Engineer: Which surface does our minibinder cover on its target, a ComF family protein from Brevibacterium?

The target sequence is: MGAPRARGPVTAWAAAAADELAELVIPRACVGCGADTVSVCGHCLTGMATETITALPRYGTAAVTAAGSYTGVLRAALVAFKESGRKDLAPLLGLQLARAIITCLQEIPTPGGLVLLVPVPATPKARRARDGNHVAQLCEEAAQLLAADRLRVHTAELLTVRRHRDQVGFGARSRRRNVRGSHALDTRLTPRARHAVSQTTTVLVDDICTTGATLAESARALRAGGILPCGTAVIALAPGSGSLER

The 71-residue starting binder is: MKKKKKATPEQIEEAKRMFREVLAHSPKQLIDDNFGSLLIGYVLKEFGLDADSYEAIKKEYEEIKEERKKR

This is the structural model for those sequences.
């Protein structure tokens, strides 16, 4: 039998093996305590089943409802999801987001049970780094859970981040750290679609609220397009973000 | 078409145990405010359970609610 031919079969085998090894390298262990075989164990999940929090952030004029504070297991889950490739945590974070959304809707009419979740926009760089808009992905997870509660929930990516050259303007590099003016309503929305959205219950969504600057900018961009968010929901409030009264 | 892996009996029992633990120790107000329904959906997703398993988990939820009424 002839010498091995390294061209076709070896290349195909190596690609298949790499795919299988990638799956084996992503372990499932409780993000809170390290228990095997789950993304979160019942004990750690129970610890996150606390009352939701509503606060007025430093920026913006709208209250923000969160599933909890950015600490403990909730913080660990958010960090692992965003930074450590723990995509298996998306359902857990979707559960927490769904809790915040239900709470924020308690005082809001929802005709026909129809609700649009509007995620804050992701920059082009963040979209490439995270394979899309991670807030929108979490909105989809929450929407699936809320459907079981007879709500008709849809994710609507209505916002974009203005292109780099538009934000910088002429000679204004350092001002880009400020998110003010950086969000815009997606220009591909038809007038008919925009009108329909303006008549629908909408909830503006982010994963973490710190100062509220990102949410305030998204809200400004929506209002400029005639869309008034009915509520604002996040998974976590960072320490001190809700202490504006004193 | 991508097929979901079938849950083992051990995975189904672990799902039921997690469900019982969370509901037994969660504040009653959270359960009454639709948390139970959200938790069913979450448990199904976390353990990769299919529609046949949904009815078993829902039955477990209803049994827990009945037991709590006896307290």
């Amino acid at each position: 039998m002839g010498a091995p031919r390294a061209r076709g079969p070896v290349t195909a085998w190596a690609a298949a093996a790499a795919d299988e090894l990638a799956e084996l390298v992503i372990p499932r262990a409780c993000v809170g305590c390290g228990a095997d075989t789950v993304s979160v164990c019942g004990h750690c999940l129970t610890g996150m089943a606390t009352e939701t929090i509503t606060a007025l952030p430093r920026y913006g004029t709208a209250a923000v409802t969160a599933a909890g504070s950015y600490t403990g297991v909730l913080r660990a889950a958010l960090v692992a999801f965003k930074e450590s490739g723990r995509k298996d945590l998306a359902p857990l974070l979707g559960l927490q987001l769904a809790r915040a959304i239900i709470t924020c809707l308690q005082e809001i009419p929802t005709p026909g049970g129809l609700v649009l979740l509007v995620p804050v926009p992701a920059t082009p760089k963040a979209r490439r780094a995270r394979d899309g808009n991670h807030v929108a992905q979490l909105c989809e997870e929450a929407a699936q859970l809320l459907a079981a509660d007879r709500l008709r929930v849809h994710t609507a990516e209505l916002l974009t981040v203005r292109r780099h050259r538009d934000q910088v303007g002429f000679g204004a590099r350092s001002r880009r750290r400020n998110v003010r003016g950086s969000h815009a309503l997606d220009t591909r929305l038809t007038p008919r679609a925009r009108h329909a959205v303006s008549q629908t219950t909408t909830v503006l969504v982010d994963d973490i609220c710190t100062t509220g600057a990102t949410l305030a900018e998204s809200a400004r961009a929506l209002r400029a397009g005639g869309i008034l968010p009915c509520g604002t929901a996040v998974i976590a409030l960072a320490p001190g973000s809700g202490s504006l009264e004193r | 078409m991508k097929k979901k892996k079938k849950a083992t009996p051990e995975q189904i029992e672990e799902a039921k145990r997690m469900f019982r633990e969370v509901l037994a120790h969660s504040p009653k107000q959270l359960i009454d405010d639709n948390f139970g329904s959200l938790l069913i959906g979450y448990v199904l997703k976390e353990f990769g359970l299919d529609a046949d398993s949904y009815e078993a988990i829902k039955k477990e939820y209803e049994e827990i609610k009945e037991e709590r009424k006896k307290r």

Analyst: It covers a largely hydrophobic patch formed by several target helices, including Leu45, Pro91, Leu92, Leu95, Ala98 and Leu145, bordered by loops and charged residues such as Arg28 and Glu141. The binder's second helix supplies most of the contacts. Its first helix lies against the target around Gly42, and the connecting loop reaches the target's Ala49 and Thr50. Every structure here is generated by a model, and every effect on binding is computed from those structures rather than measured.

Engineer: What happens with G41M/K45W in the binder?

Analyst: Predicted affinity decreases sharply. In the second helix, Gly41 only grazes the target's Leu145, but Lys45 rests on the target's Pro91, forms a salt bridge with Glu141 and hydrogen-bonds to Gln144. The variant cannot be placed reliably. Tryptophan cannot supply that salt bridge, although either substitution could be responsible.

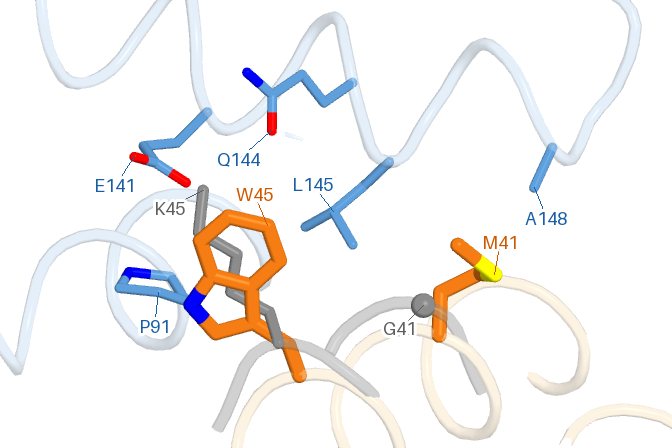
G41M/K45W is shown near target Pro91, Glu141, Gln144 and Leu145, with old side chains gray, new ones orange and target residues blue. Throughout, dashed lines are the polar contacts of just the one model drawn; the text counts only contacts that most of the models share.

Engineer: And L38F/K45A?

Analyst: It is expected to be a much weaker binder than the start. Leu38, in the second helix, sits among the target's Ala98, Arg99, Leu145 and Leu146. A rigid aromatic ring may crowd that site, while alanine removes the lysine's charge and reach. No dependable bound arrangement emerges, and the two effects cannot be separated.

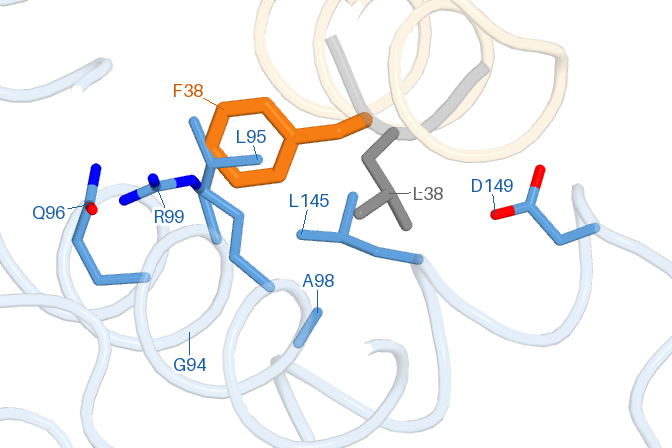
L38F is shown with the variant laid onto the earlier design's pose, near target Leu95, Ala98, Arg99 and Leu145.

Engineer: What about E21L, in the first helix?

Analyst: Predicted binding is essentially unchanged, so the start remains the running best. Glutamate lies against the target's Gly42 and hydrogen-bonds to the backbone of His43, whereas leucine simply packs against both. Nearby, the binder's Val22 trades target Gly42 for Thr46, and its Met18 and Phe35 lose some packing. The new contacts may roughly offset the losses.

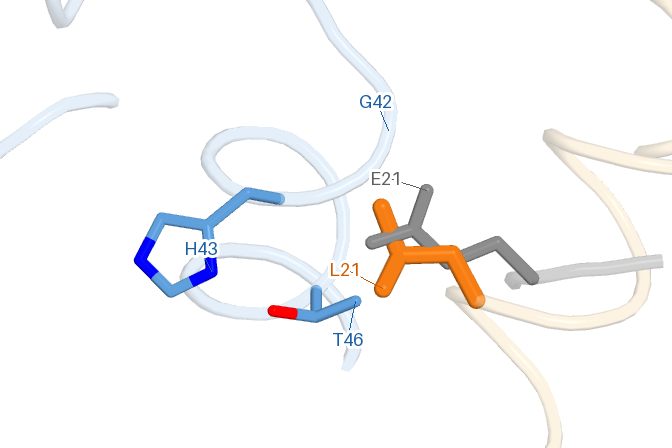
E21L is shown beside target Gly42, His43 and Thr46.

Engineer: How does L38A/E46K fare?

Analyst: It is far inferior by the score. Glu46, in the second helix, forms a salt bridge and a backbone hydrogen bond with the target's Arg28 and also bonds to the backbone of target Ser39. Lysine would bring a positive charge up to that arginine, while alanine would leave much of Leu38's space empty. Both are plausible costs, but the variant has no trustworthy placement to inspect.

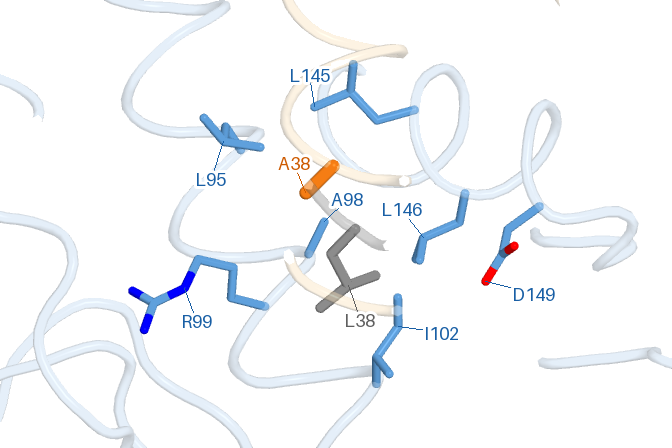
L38A is shown among target Ala98, Arg99, Leu145 and Leu146.

Engineer: What does L39E do?

Analyst: Predicted affinity decreases. This second-helix leucine only brushes the target's Leu45 and Leu95, yet with glutamate the binder's position becomes uncertain. Lost contact explains little here. A charge may be unwelcome beside those hydrophobic residues, or the leucine may support the binder's own fold.

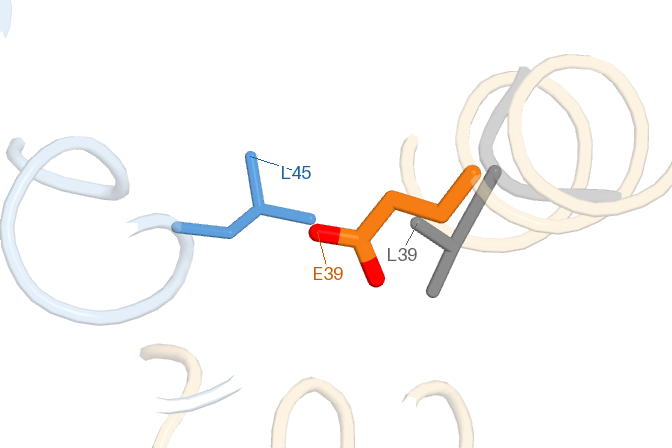
L39E is shown near target Leu45.

Engineer: And L38M?

Analyst: Predicted affinity increases, and this variant becomes the running best. Methionine keeps leucine's contacts with the target's Ala98 and Arg99 but not those with Leu145 and Leu146. The binder's first helix also adjusts: Met18 trades target Cys41 for Leu45, and Glu21 bonds to the side chain of target His43 instead of its backbone. A flexible, unbranched chain may let the binder settle more comfortably, though the contacts alone do not explain the gain.

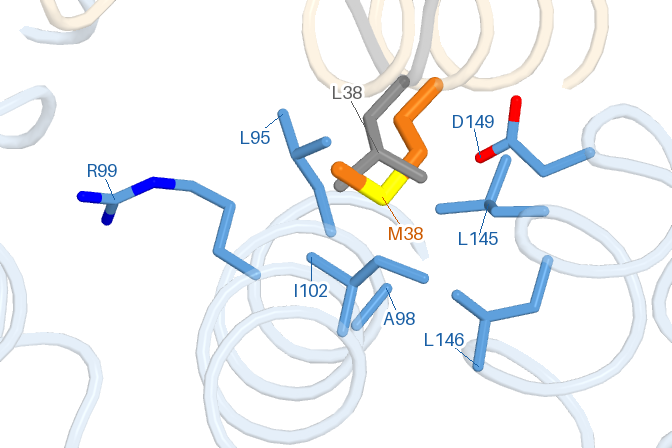
L38M is shown among target Ala98, Arg99, Leu145 and Leu146.

Engineer: With Met38 carried forward, what does L30G do?

Analyst: Predicted binding is weaker. Leu30, in the binder's loop, lies across the target's Ala49, Thr50 and Glu51, and glycine holds no lasting contact there. Removing the side chain probably costs packing and may also loosen the loop.

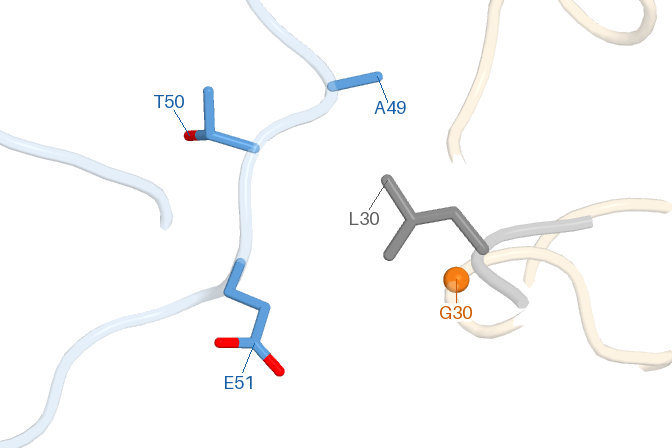
L30G is shown beside target Ala49, Thr50 and Glu51.

Engineer: How about L30A/Y61F?

Analyst: That variant is inferior to the running best by the score. Alanine just reaches the target's Ala49, and the binder's Glu21 and Ser37 lose their hydrogen bonds to target His43 and Asp149. Position 61, in the third helix, has no persistent target contact with either side chain. The shortened loop residue is the likelier cause, though it is not isolated.

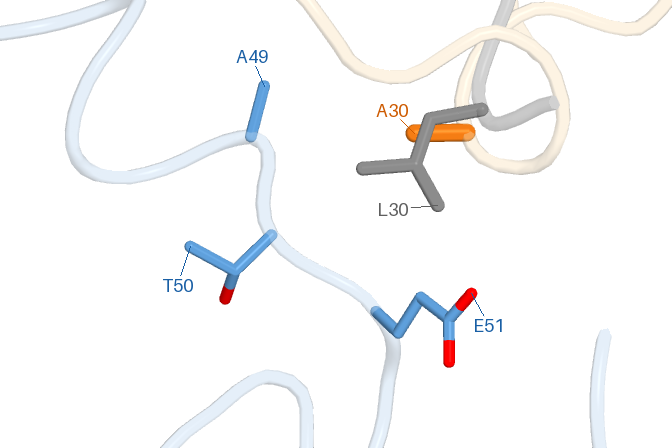
L30A is shown beside target Ala49, Thr50 and Glu51.

Engineer: And L30Q/I57L?

Analyst: Predicted affinity stays about level, and neither substitution is kept. Glutamine retains packing against the target's Glu51, gives up Ala49 and Thr50, and adds a hydrogen bond to Arg99. Third-helix position 57 has no consistent target contact before or after. This suggests that position 30 needs enough length to engage the target but need not be hydrophobic.

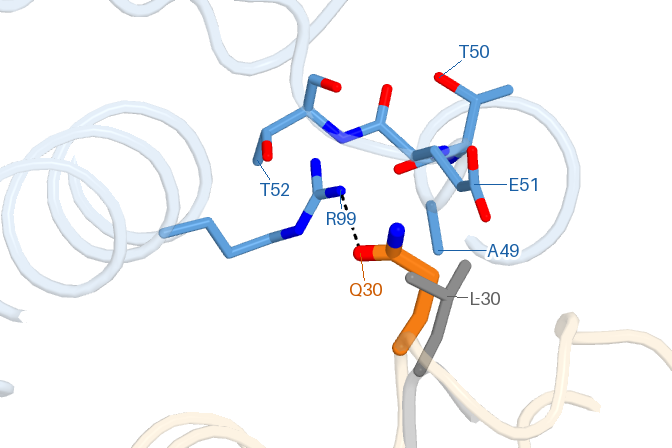
L30Q is shown with target Ala49, Thr50, Glu51 and Arg99.

Engineer: What comes of E46D?

Analyst: Predicted binding is much weaker. Glutamate makes a salt bridge to the target's Arg28 and hydrogen bonds to both the backbone and side chain of Ser39, while aspartate scarcely reaches either residue. The charge is the same but the chain is one carbon shorter, so reach appears essential.

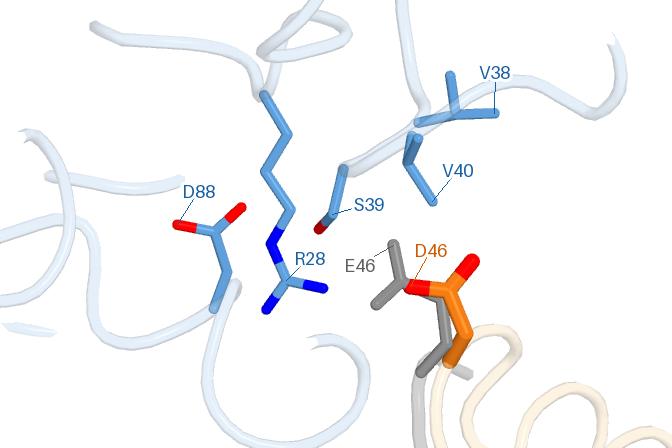
E46D is shown near target Arg28, Val38, Ser39 and Val40.

Engineer: What about E21R?

Analyst: Predicted affinity decreases steeply. In the running best, Glu21 lies against the target's Gly42 and His43, hydrogen-bonds to His43 and uses its backbone to bond to Thr46. With arginine, no convincing complex forms in the model. Since leucine is tolerated in the starting design, arginine's length or positive charge is a likelier problem than loss of the acid.

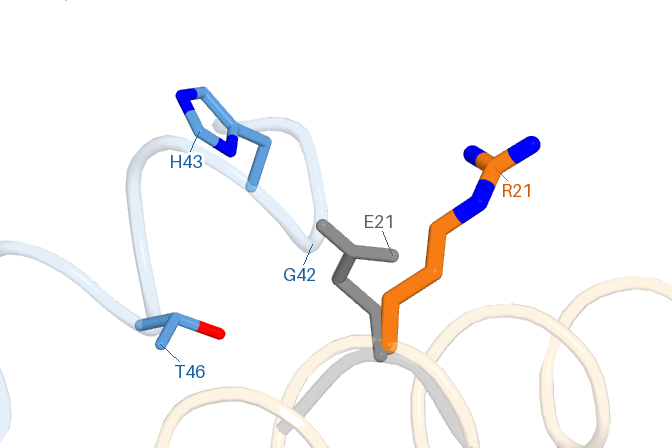
E21R is shown with the variant laid onto the earlier design's pose, beside target Gly42, His43 and Thr46.

Engineer: And M38V?

Analyst: It is expected to be a far weaker binder. Methionine reaches the target's Ala98 and Arg99, whereas the valine variant has no reliable placement. Valine is shorter and branches next to the backbone, so it may both underfill the site and suit the helix poorly.

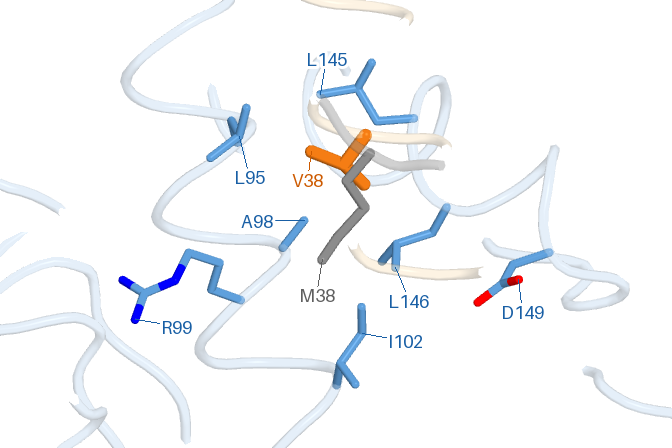
M38V is shown among target Leu95, Ala98, Arg99 and Leu145.

Engineer: How does E21N/K45H compare?

Analyst: By the score, it is far inferior to the running best. The substitutions put at risk Glu21's bond to target His43 and Lys45's links to target Glu141 and Gln144, and the new contacts are too uncertain to read. Histidine is shorter than lysine and mostly uncharged. Each variant replacing Lys45 so far fares badly, but each also carries another substitution.

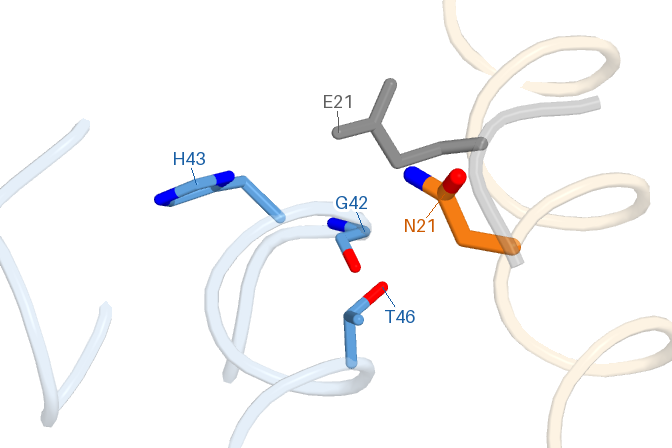
E21N is shown beside target Gly42, His43 and Thr46.

Engineer: What does Y42F do?

Analyst: Predicted binding is stronger, making this the running best. In the preceding design, this second-helix tyrosine contacts the target's Pro91, Leu92 and Leu95. Phenylalanine keeps those and adds Val40 and Leu45, which tyrosine also reaches in the starting design. Dropping the hydroxyl probably spares the cost of burying a polar group in this hydrophobic pocket.

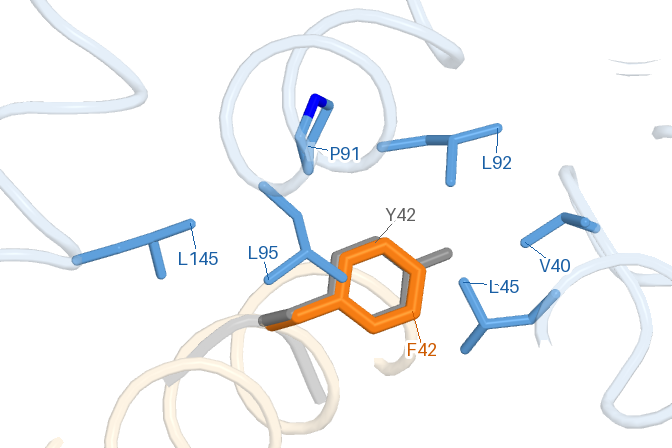
Y42F is shown among target Val40, Leu45, Pro91, Leu92 and Leu95.

Engineer: With Met38 and Phe42 in place, what about S37R/G41K?

Analyst: Predicted affinity increases, and both second-helix substitutions join the running best. Where glycine hardly meets the target's Leu145, lysine packs against it and hydrogen-bonds to the backbone of Gln144 and Ala147. Its amino group suits the carbonyls exposed where a target helix ends. Arg37 gives up serine's bond to target Asp149 and only skims Ala148, while the binder's Asn34 also leaves Asp149. The contacts point toward Lys41, but no variant isolates it.

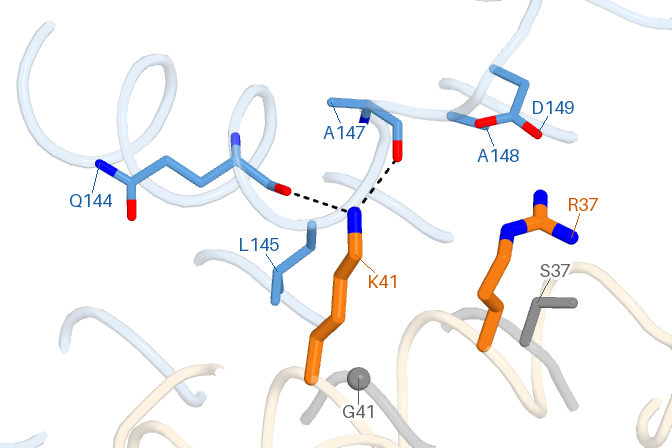
S37R/G41K is shown near target Gln144, Leu145, Ala147, Ala148 and Asp149.

Engineer: And N34D/F42Y?

Analyst: It is expected to be a weaker binder, so the running best stands. Second-helix position 34 touches the target's Ile102 either way, while tyrosine loses phenylalanine's contact with target Val40. The decline comes despite new bonds from the binder's Arg37 to the backbone of target Leu145 and Leu146. A penalty for the hydroxyl fits the Y42F result, though the added negative charge may contribute.

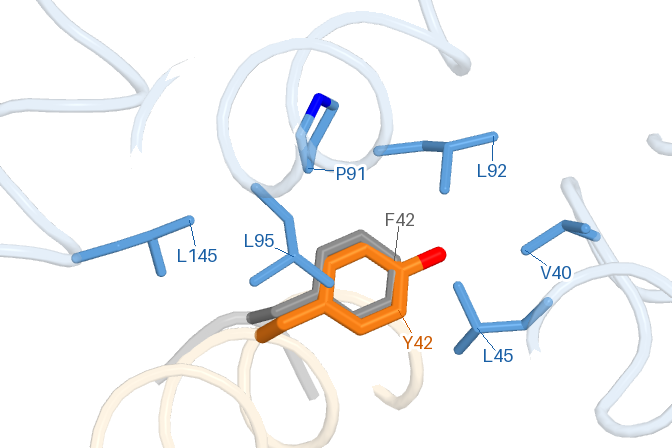
F42Y is shown among target Val40, Leu45, Pro91, Leu92 and Leu95.

Engineer: Which design is best overall?

Analyst: The one carrying S37R/L38M/G41K/Y42F. Its predicted binding is much stronger than the start's, and its interface is modelled with confidence.

Its sequence is: MKKKKKATPEQIEEAKRMFREVLAHSPKQLIDDNFGRMLIKFVLKEFGLDADSYEAIKKEYEEIKEERKKR

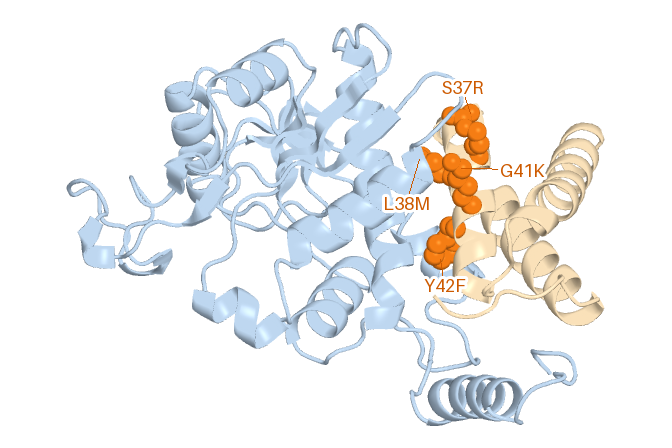
The whole final complex is shown with the target pale blue, the binder pale orange and the side chains that differ from the start as orange spheres.

Engineer: What does this target want from a binder?

Analyst: The predictions favor a helix with closely fitted hydrophobic residues and long charged ones alongside. On the binder, that means flexible Met38 against target Ala98, Arg99 and Leu145, and Phe42 in the pocket lined by target Val40, Leu45 and Leu92. Glu46 needs its full length to reach target Arg28 and Ser39. Lys45 beside target Glu141 and Lys41 at the target's helix end also look favorable, though that evidence comes from paired substitutions. Outside this helix, position 30 does best with a side chain as long as leucine or glutamine, and position 21 accepts glutamate or leucine.

They disfavor valine at binder position 38, glutamate at 39, a hydroxyl on the ring at 42, a shortened acid at 46, arginine at 21 and very small residues at 30.